A binder for this site on bacterial elongation factor P has to cover a chemically mixed surface. Its β-strands expose aromatic and aliphatic side chains among polar amides, and acidic residues lie in both strands and loops. The problem is to bury the nonpolar groups without leaving their polar neighbours short of hydrogen-bond partners.

Target sequence: MIKTDQFRKRLKIEIDGEPYVMVDVDFVRPGKGQGFVRTKLKNLMSGSTVERTFKSNETAKPASVSDNDMQFLYDDGTEFTFMNMQTYDQVAITRETLGDAVNYLYENMIVSVSFFNEMPIGVEVPNFVELEITECEPGIKGNSATNTMKPAIVSSGYRLNVPLFVDQNEWIRIDTRTGDYVERCKRPEGR

Starting binder, a helical miniprotein of 63 residues: SLAEIRRQLERLEREARERGDEKLVRRTEYLFGLMDRGEIDEAMAEGYRRAAEQFRRRRLRRQ

This is the structural model for those sequences.
């Protein structure tokens, strides 16, 4: 059990069987009366933020959340199968748990998977990934209008906008935090 | 042993090629590359083999 004087940003606690992380902690000492701690808690399963106040004498249950490097092996359209890079145990992760990460997956990619009580609750991909354009209109060269974009589909099935000069079968770098095109790139080694 | 695991994967790949299961073939070719370069130990190879067999079974059930 964690005492309120140990509360800090990024501390993970369990409330009613669900994991939360403290995104803000405010220690309050009124001139009279018992001190208390105001917290903002993000639910790690739903993503919702709630505010919770704890009296100075209260305790909180620590949440057991671990991160594991896992390799994406394959999917069957319904489940995405990953293998733990230390234990070699397999886990199926749903599209819901993957969220936007599904847009950036490629065979053998290593990602970080967060677990709560052996259940996958989230997946983090690298900030930048390189993917091949599988569909787009033929490239148009020569115009300096860099803000003019066209739709494209990459090997993961993700649809995004790319500059008009980009061709099918070219490799591009994507910022996974925004989903946006960054630049053309060379085919990564081993890809 | 790695040699035994390799043989099991080779049988899986042969069957996959005969069925036209290109995903499974790519999987086994990736694993052979790791073995040829010495980048995989026996425990890891067995993990990959189990994953490949599970994938094979799922593909066959769809047939």
């Amino acid at each position: 059990m964690i005492k309120t004087d140990q509360f800090r940003k990024r501390l993970k606690i369990e409330i009613d069987g669900e994991p939360y992380v403290m995104v803000d902690v405010d220690f309050v000492r009124p001139g009279k009366g018992q001190g208390f701690v105001r917290t903002k808690l993000k639910n790690l399963m739903s993503g919702s933020t709630v505010e919770r106040t704890f009296k100075s004498n209260e305790t909180a249950k620590p949440a057991s959340v671990s991160d594991n490097d896992m390799q994406f092996l394959y999917d069957d359209g319904t489940e995405f199968t990953f293998m733990n890079m230390q234990t070699y145990d397999q886990v199926a992760i749903t599209r819901e748990t993957l969220g936007d990460a599904v847009n950036y997956l490629y065979e053998n990619m290593i990602v970080s998977v967060s677990f709560f009580n052996e259940m996958p609750i989230g997946v983090e991909v690298p900030n930048f990934v390189e993917l091949e354009i599988t569909e787009c209109e033929p490239g148009i060269k020569g115009n300096s209008a860099t803000n003019t974009m066209k739709p494209a589909i990459v090997s993961s099935g993700y649809r995004l906008n790319v500059p008009l000069f980009v061709d099918q079968n070219e490799w591009i770098r994507i910022d996974t935090r925004t989903g946006d095109y960054v630049e053309r790139c060379k085919r990564p080694e081993g890809r | 042993s790695l040699a035994e695991i390799r043989r099991q994967l080779e049988r899986l790949e042969r069957e996959a090629r005969e069925r036209g299961d290109e995903k499974l073939v790519r999987r086994t070719e990736y694993l052979f590359g790791l073995m040829d370069r010495g980048e995989i130990d026996e425990a890891m190879a067995e993990g990959y083999r189990r994953a490949a067999e599970q994938f094979r079974r799922r593909r066959l059930r769809r047939q």

All structures and outcomes here were computed, and none was measured experimentally.

In the starting model, binder helix 2 placed R26 against target E107, R27 against L73 and N108, and Y30 against Q71 and N108. On helix 3, binder M44 met target Y88, Y48 met Q71 and M83, A51 and Q54 met Q90, F55 met Y74, and R58 met E79 and T81. Each design was made from, and compared with, the best one so far, called the parent sequence.

## Design 1: Y30Q/R58F

Y30Q/R58F underperformed severely in silico. In the parent, binder Y30 hydrogen-bonded to target Q71 and rested against N108, while R58 formed a salt bridge with target E79 and a hydrogen bond with T81. The variant could not be placed reliably on the target. Glutamine lacks the ring and phenylalanine the charge, so either mutation could have been responsible.

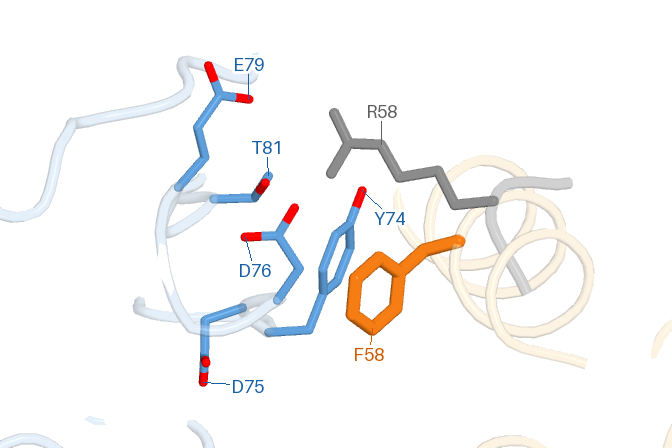
R58F beside target Y74, D76, E79 and T81, with the old side chain gray, the new one orange and target residues blue. Each close-up shows one of several predicted models, with close polar atoms joined by dashes; a bond that most other predictions lack is treated as absent in the text.

## Design 2: F55R

F55R was predicted to bind far more weakly. The binder's phenylalanine, on helix 3, had lain against target Y74, and with arginine no dependable arrangement of the complex emerged. Losing the contact between the rings may have cost more than this particular sequence could absorb.

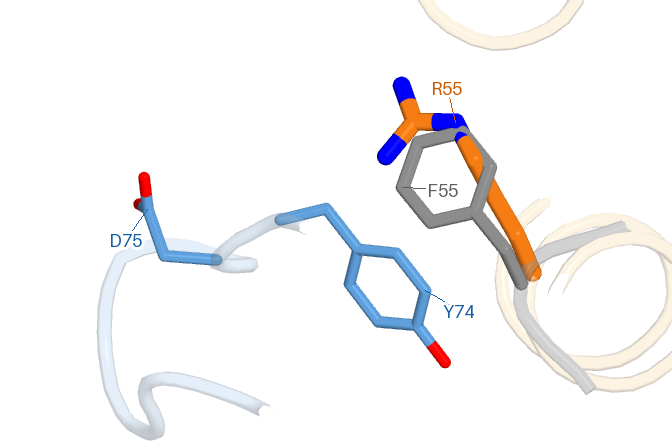
F55R overlaid on the parent's pose, near target Y74 and D75.

## Design 3: Y30K

With Y30K, the modelled interface deteriorated sharply, and the binder's position became uncertain. Lysine can donate hydrogen bonds, but its flexible chain is probably a poor substitute for a rigid ring that both covered target N108 and held a hydroxyl next to Q71.

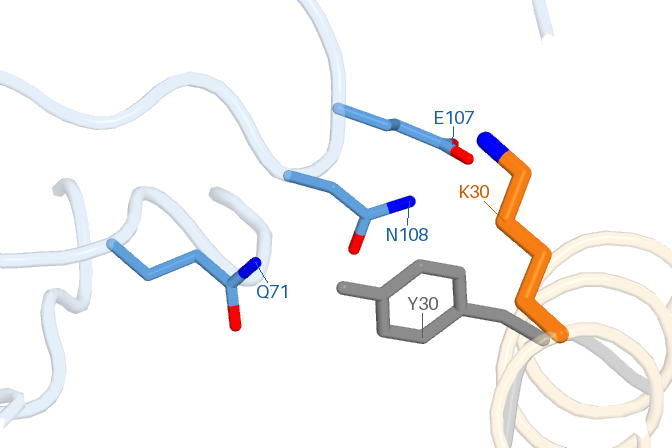
Y30K overlaid on the parent's pose, near target Q71, E107 and N108.

## Design 4: R58P

R58P was predicted to diminish binding greatly. No trustworthy complex was obtained. Proline cannot reproduce the arginine's bonds to target E79 and T81, and, lacking a backbone NH, it may also have distorted the end of binder helix 3.

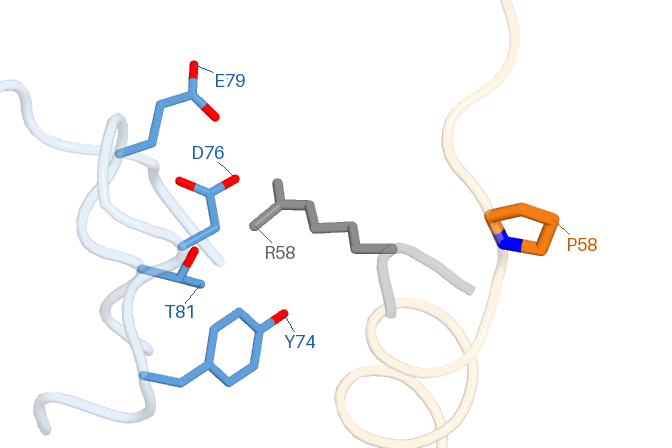
R58P overlaid on the parent's pose, near target D76, E79 and T81.

## Design 5: R27L

R27L outperformed the start in silico and became the parent sequence. On binder helix 2, arginine had leaned on target L73 and hydrogen-bonded to N108, whereas leucine only grazed L73 and Y74. New contacts appeared elsewhere: binder K23 formed a salt bridge with target D75, and binder Y48 settled against L73. A shorter, nonpolar side chain may have suited this hydrophobic patch and let its neighbours seat better.

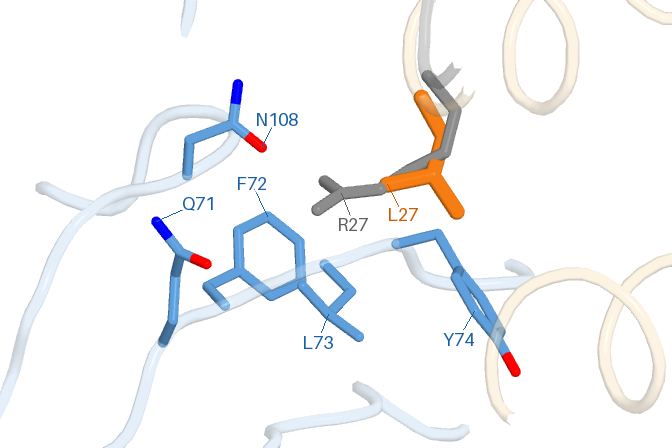
R27L beside target L73, Y74 and N108.

## Design 6: Y30Q

Y30Q, this time alone, was predicted to bind much more weakly. The model no longer settled on a clear binding mode. An amide could in principle hydrogen-bond to target Q71, so the result suggests that binder position 30 also needed tyrosine's reach or its flat surface against N108.

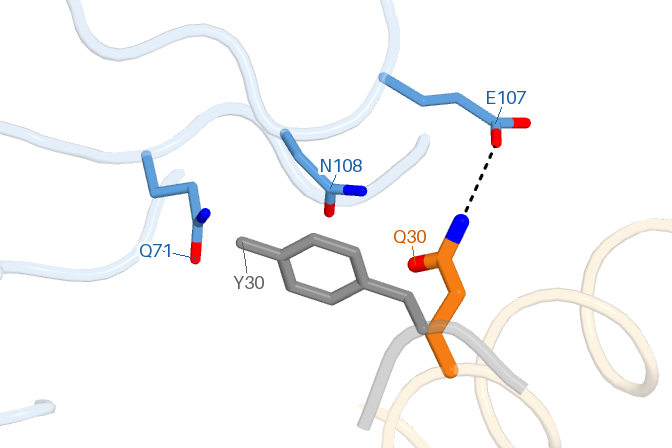
Y30Q beside target Q71, E107 and N108.

## Design 7: Y30L

Y30L underperformed by a wide margin in silico, again without a reliable placement. Leucine offers nonpolar bulk for target N108 but no hydrogen bond for Q71. Taken with lysine and glutamine, this implies that the binder's tyrosine mattered for its combination of ring and hydroxyl.

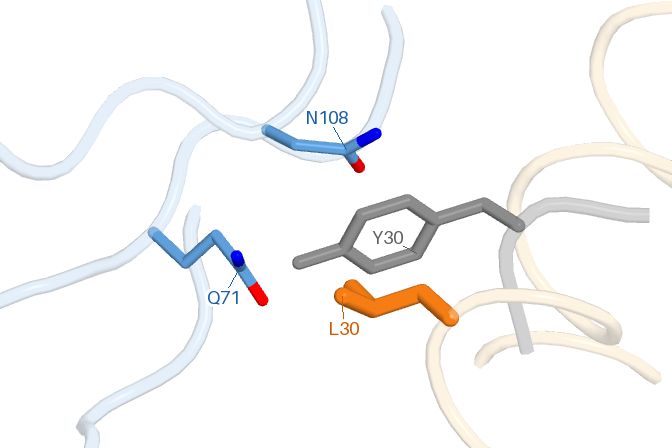
Y30L beside target Q71 and N108.

## Design 8: G47V

G47V caused the modelled interface to deteriorate drastically. This glycine on binder helix 3 had only brushed target M83 and Y88, yet the valine variant could not be positioned with confidence. Glycine probably let the helix approach the strands closely, leaving no room for a branched side chain.

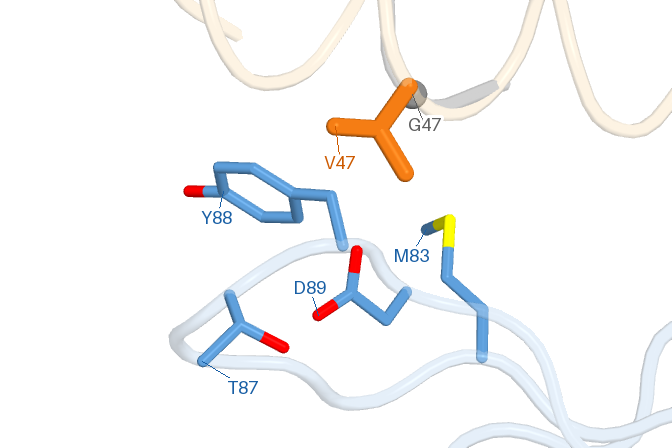
G47V overlaid on the parent's pose, near target M83, Y88 and D89.

## Design 9: R50G/R62N

R50G/R62N was predicted to diminish binding. On helix 3, binder R50 had hydrogen-bonded to the backbone of target Y88, whereas glycine made only marginal contact with Q90. Binder R62 had skimmed target D76, and asparagine found no lasting partner. The lost hydrogen bond, glycine's low helix propensity and the reduced positive charge are all plausible causes that this pair cannot separate.

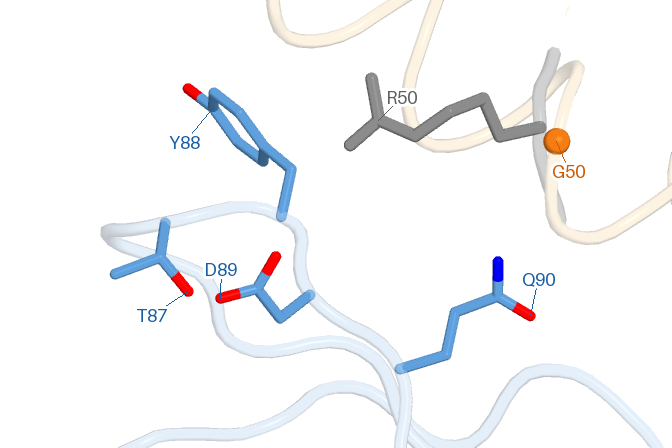
R50G beside target Y88, D89 and Q90.

## Design 10: R59M

R59M was predicted to boost binding and was carried forward alongside R27L. Near the end of binder helix 3, arginine had made no consistent contact with the target, and methionine only just reached D76. So faint a contact does not explain the gain.

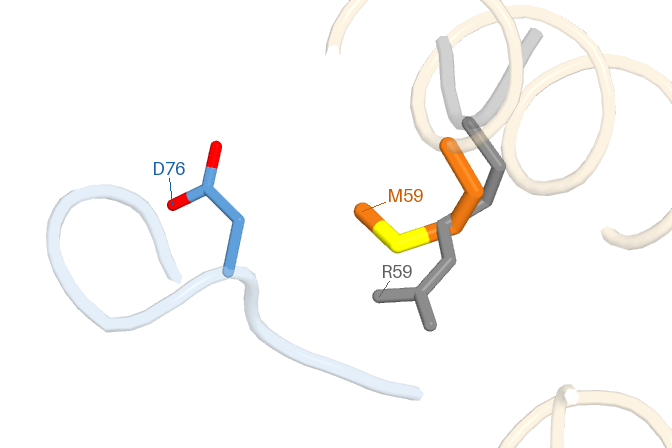
R59M beside target D76.

## Design 11: R11A/F55R

With R11A/F55R, the modelled interface improved, and both mutations entered the parent sequence. Binder R55 lay against target Y74 as phenylalanine had, and added a backbone hydrogen bond to Y74 and a hydrogen bond to the backbone of D75. The backbone of binder G47 also gained a bond to target Q90. Position 11, on helix 1, had no stable target contact before or after.

The contacts point to R55, whose flat guanidinium group can both cover a ring and donate hydrogen bonds, but R11A was never tested alone. F55R had underperformed severely in design 2, so its effect apparently depended on one or more of R27L, R59M and R11A.

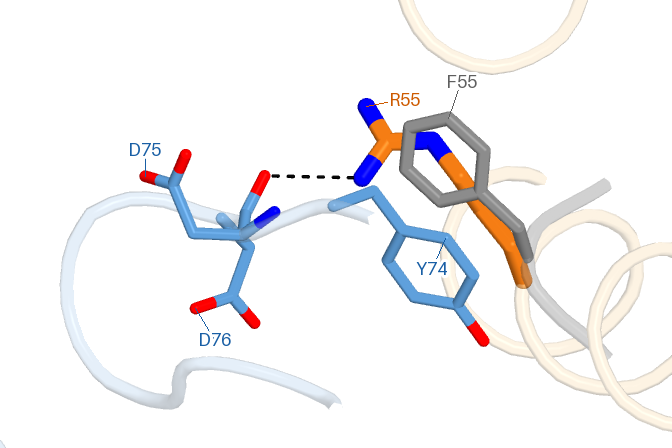
F55R beside target Y74, D75 and D76.

## Design 12: R55Y/R58K

R55Y/R58K was predicted to bind more weakly. Binder Y55 stayed against target Y74 but lost the arginine's hydrogen bonds, while K58 kept the salt bridges that R58 now made with target D76 and E79. Elsewhere, binder Q54 gained a hydrogen bond to Q90, but L27 lost its packing against Y74, G47 its bond to Q90, and R50 its bond to the Y88 backbone. Position 55 seems the likelier cause, although neither mutation was isolated.

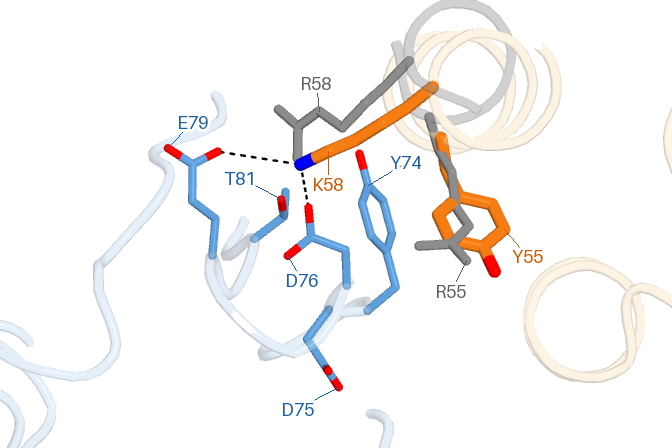
R55Y/R58K beside target Y74, D75, D76 and E79.

## Design 13: A51V/Q54R

A51V/Q54R heavily underperformed the parent sequence in silico. Binder A51 had sat against target Q90 with its backbone hydrogen-bonded to Y74, and Q54 had lightly touched Y74, T81 and Q90. The variant had no well-defined docking position. Both mutations add bulk to the same face of helix 3, and either may have crowded the target's strands.

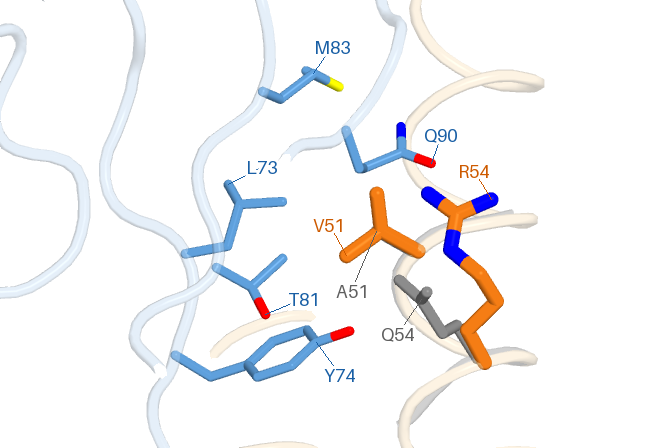
A51V/Q54R overlaid on the parent's pose, near target Y74, T81 and Q90.

## Design 14: R26L/L27F

R26L/L27F was predicted to bind far more weakly, and its orientation on the target was unresolved. Leucine cannot replace the salt bridge from binder R26 to target E107, and phenylalanine may be too large for the space L27 filled against target L73 and Y74. The share of each helix 2 mutation is unknown.

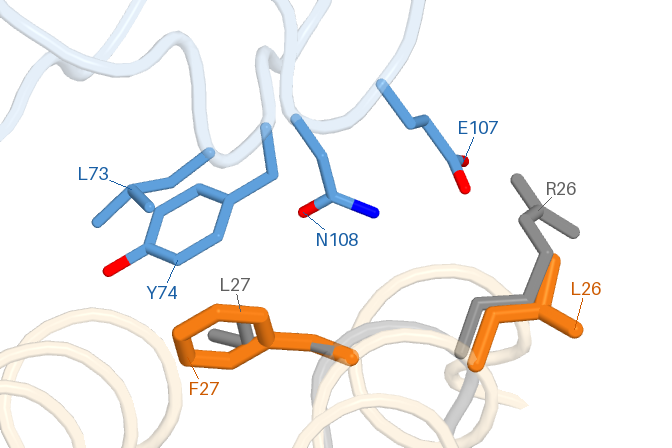
R26L/L27F beside target L73, Y74, E107 and N108.

## Design 15: R26E

R26E was predicted to diminish binding steeply. The binder's arginine had lain along target E107 and formed a salt bridge with it, whereas glutamate brought two negative charges together. Binder K23 gained packing against target D75, but G47 lost its bond to Q90 and R58 its salt bridge with D76. Repulsion at helix 2 may therefore have shifted helix 3 as well.

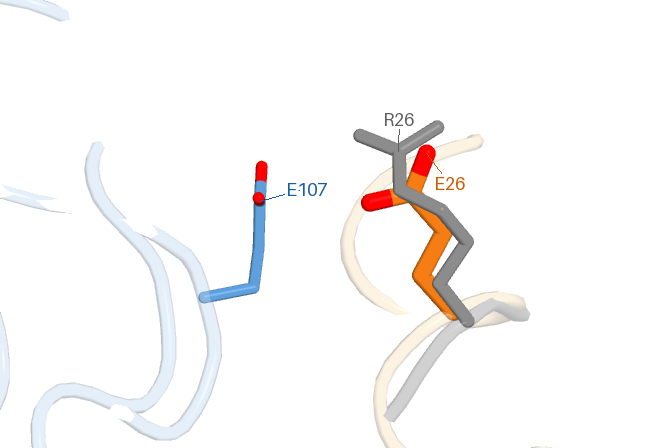
R26E beside target E107.

## Design 16: M44Q

M44Q left predicted binding essentially unchanged and was not kept. On binder helix 3, glutamine rested against target Y88 just as methionine had. A side chain of similar length seems sufficient to cover this ring, even with a polar tip.

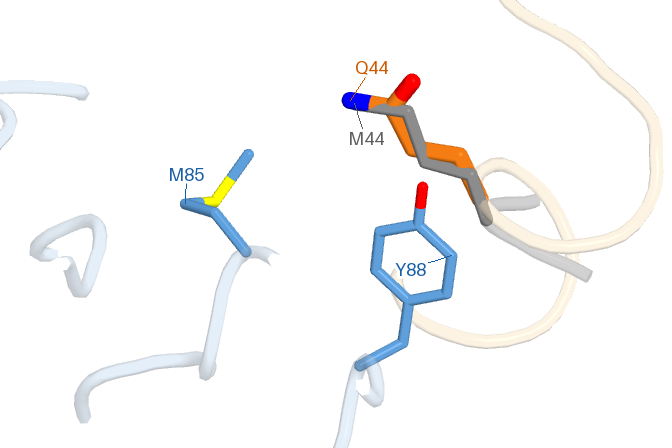
M44Q beside target M85 and Y88.

## Design 17: Q54R/R58K

Under Q54R/R58K, the modelled interface deteriorated greatly, leaving no credible complex to inspect. Binder K58 had preserved the salt bridges to target D76 and E79 in design 12, whereas both designs containing Q54R lost a defined pose. This suggests, without isolating it, that arginine at 54 fitted poorly beside target Y74, T81 and Q90.

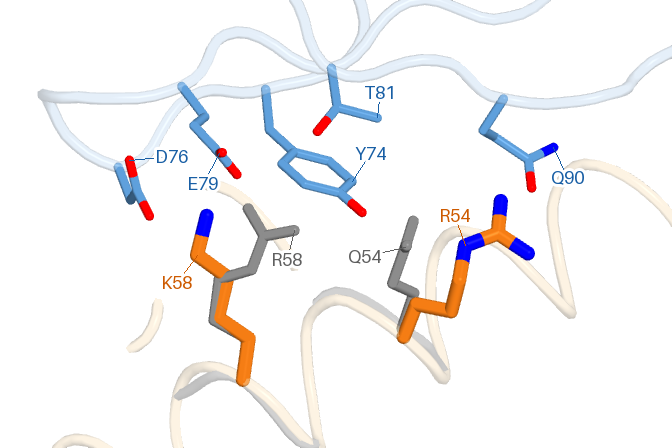
Q54R/R58K overlaid on the parent's pose, near target Y74, D76, E79, T81 and Q90.

## Design 18: Q54E

Q54E performed on a par with the parent sequence in silico and was not adopted. Like glutamine, the binder's glutamate made only glancing contact with target Y74 and Q90. Binder R58 lost its salt bridge with target D76 at no evident cost. Keeping glutamine's size may be why the new charge was tolerated.

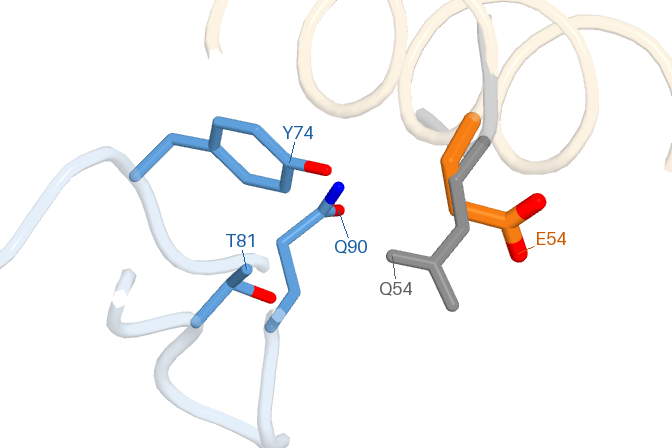
Q54E beside target Y74, T81 and Q90.

## The best sequence and what the target favors

Design 11 was the best overall. It carried R11A/R27L/F55R/R59M relative to the start and was predicted to bind far more tightly, with a confidently modelled interface.

Its sequence: SLAEIRRQLEALEREARERGDEKLVRLTEYLFGLMDRGEIDEAMAEGYRRAAEQRRRRMLRRQ

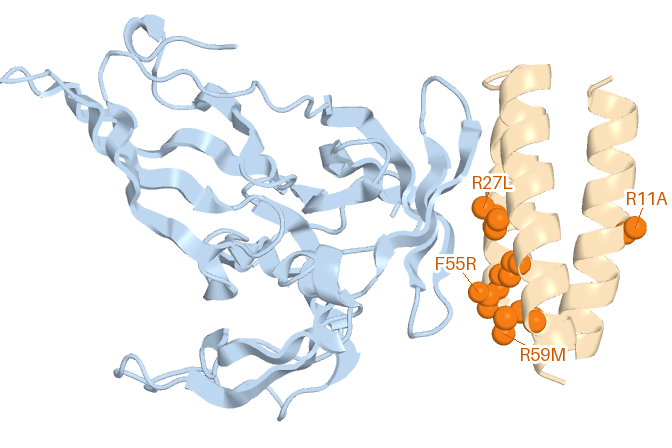
The whole final complex, with the target pale blue, the binder pale orange and side chains that differ from the start as orange spheres.

The predictions favor positive charge opposite the target's acidic residues: binder K23 at D75, R26 at E107, R50 at D89, R58 at D76 and E79, and R62 at D76. They also favor tyrosine at binder position 30, bonding to target Q71 and covering N108. Binder Y48, which was never varied, similarly bonded to Q71 while covering L73 and M83. Leucine at 27 suits target L73 and Y74, and either methionine or glutamine at 44 serves against Y88. Arginine at 55 can engage Y74 and the D75 backbone, but was favored only in the company of the other retained mutations.

Where helix 3 meets the strands, the models favor glycine at 47 and, less certainly, alanine at 51 and a glutamine-sized residue at 54. They disfavor added bulk on that face, negative charge at 26, proline at 58, and lysine, glutamine or leucine in place of Y30.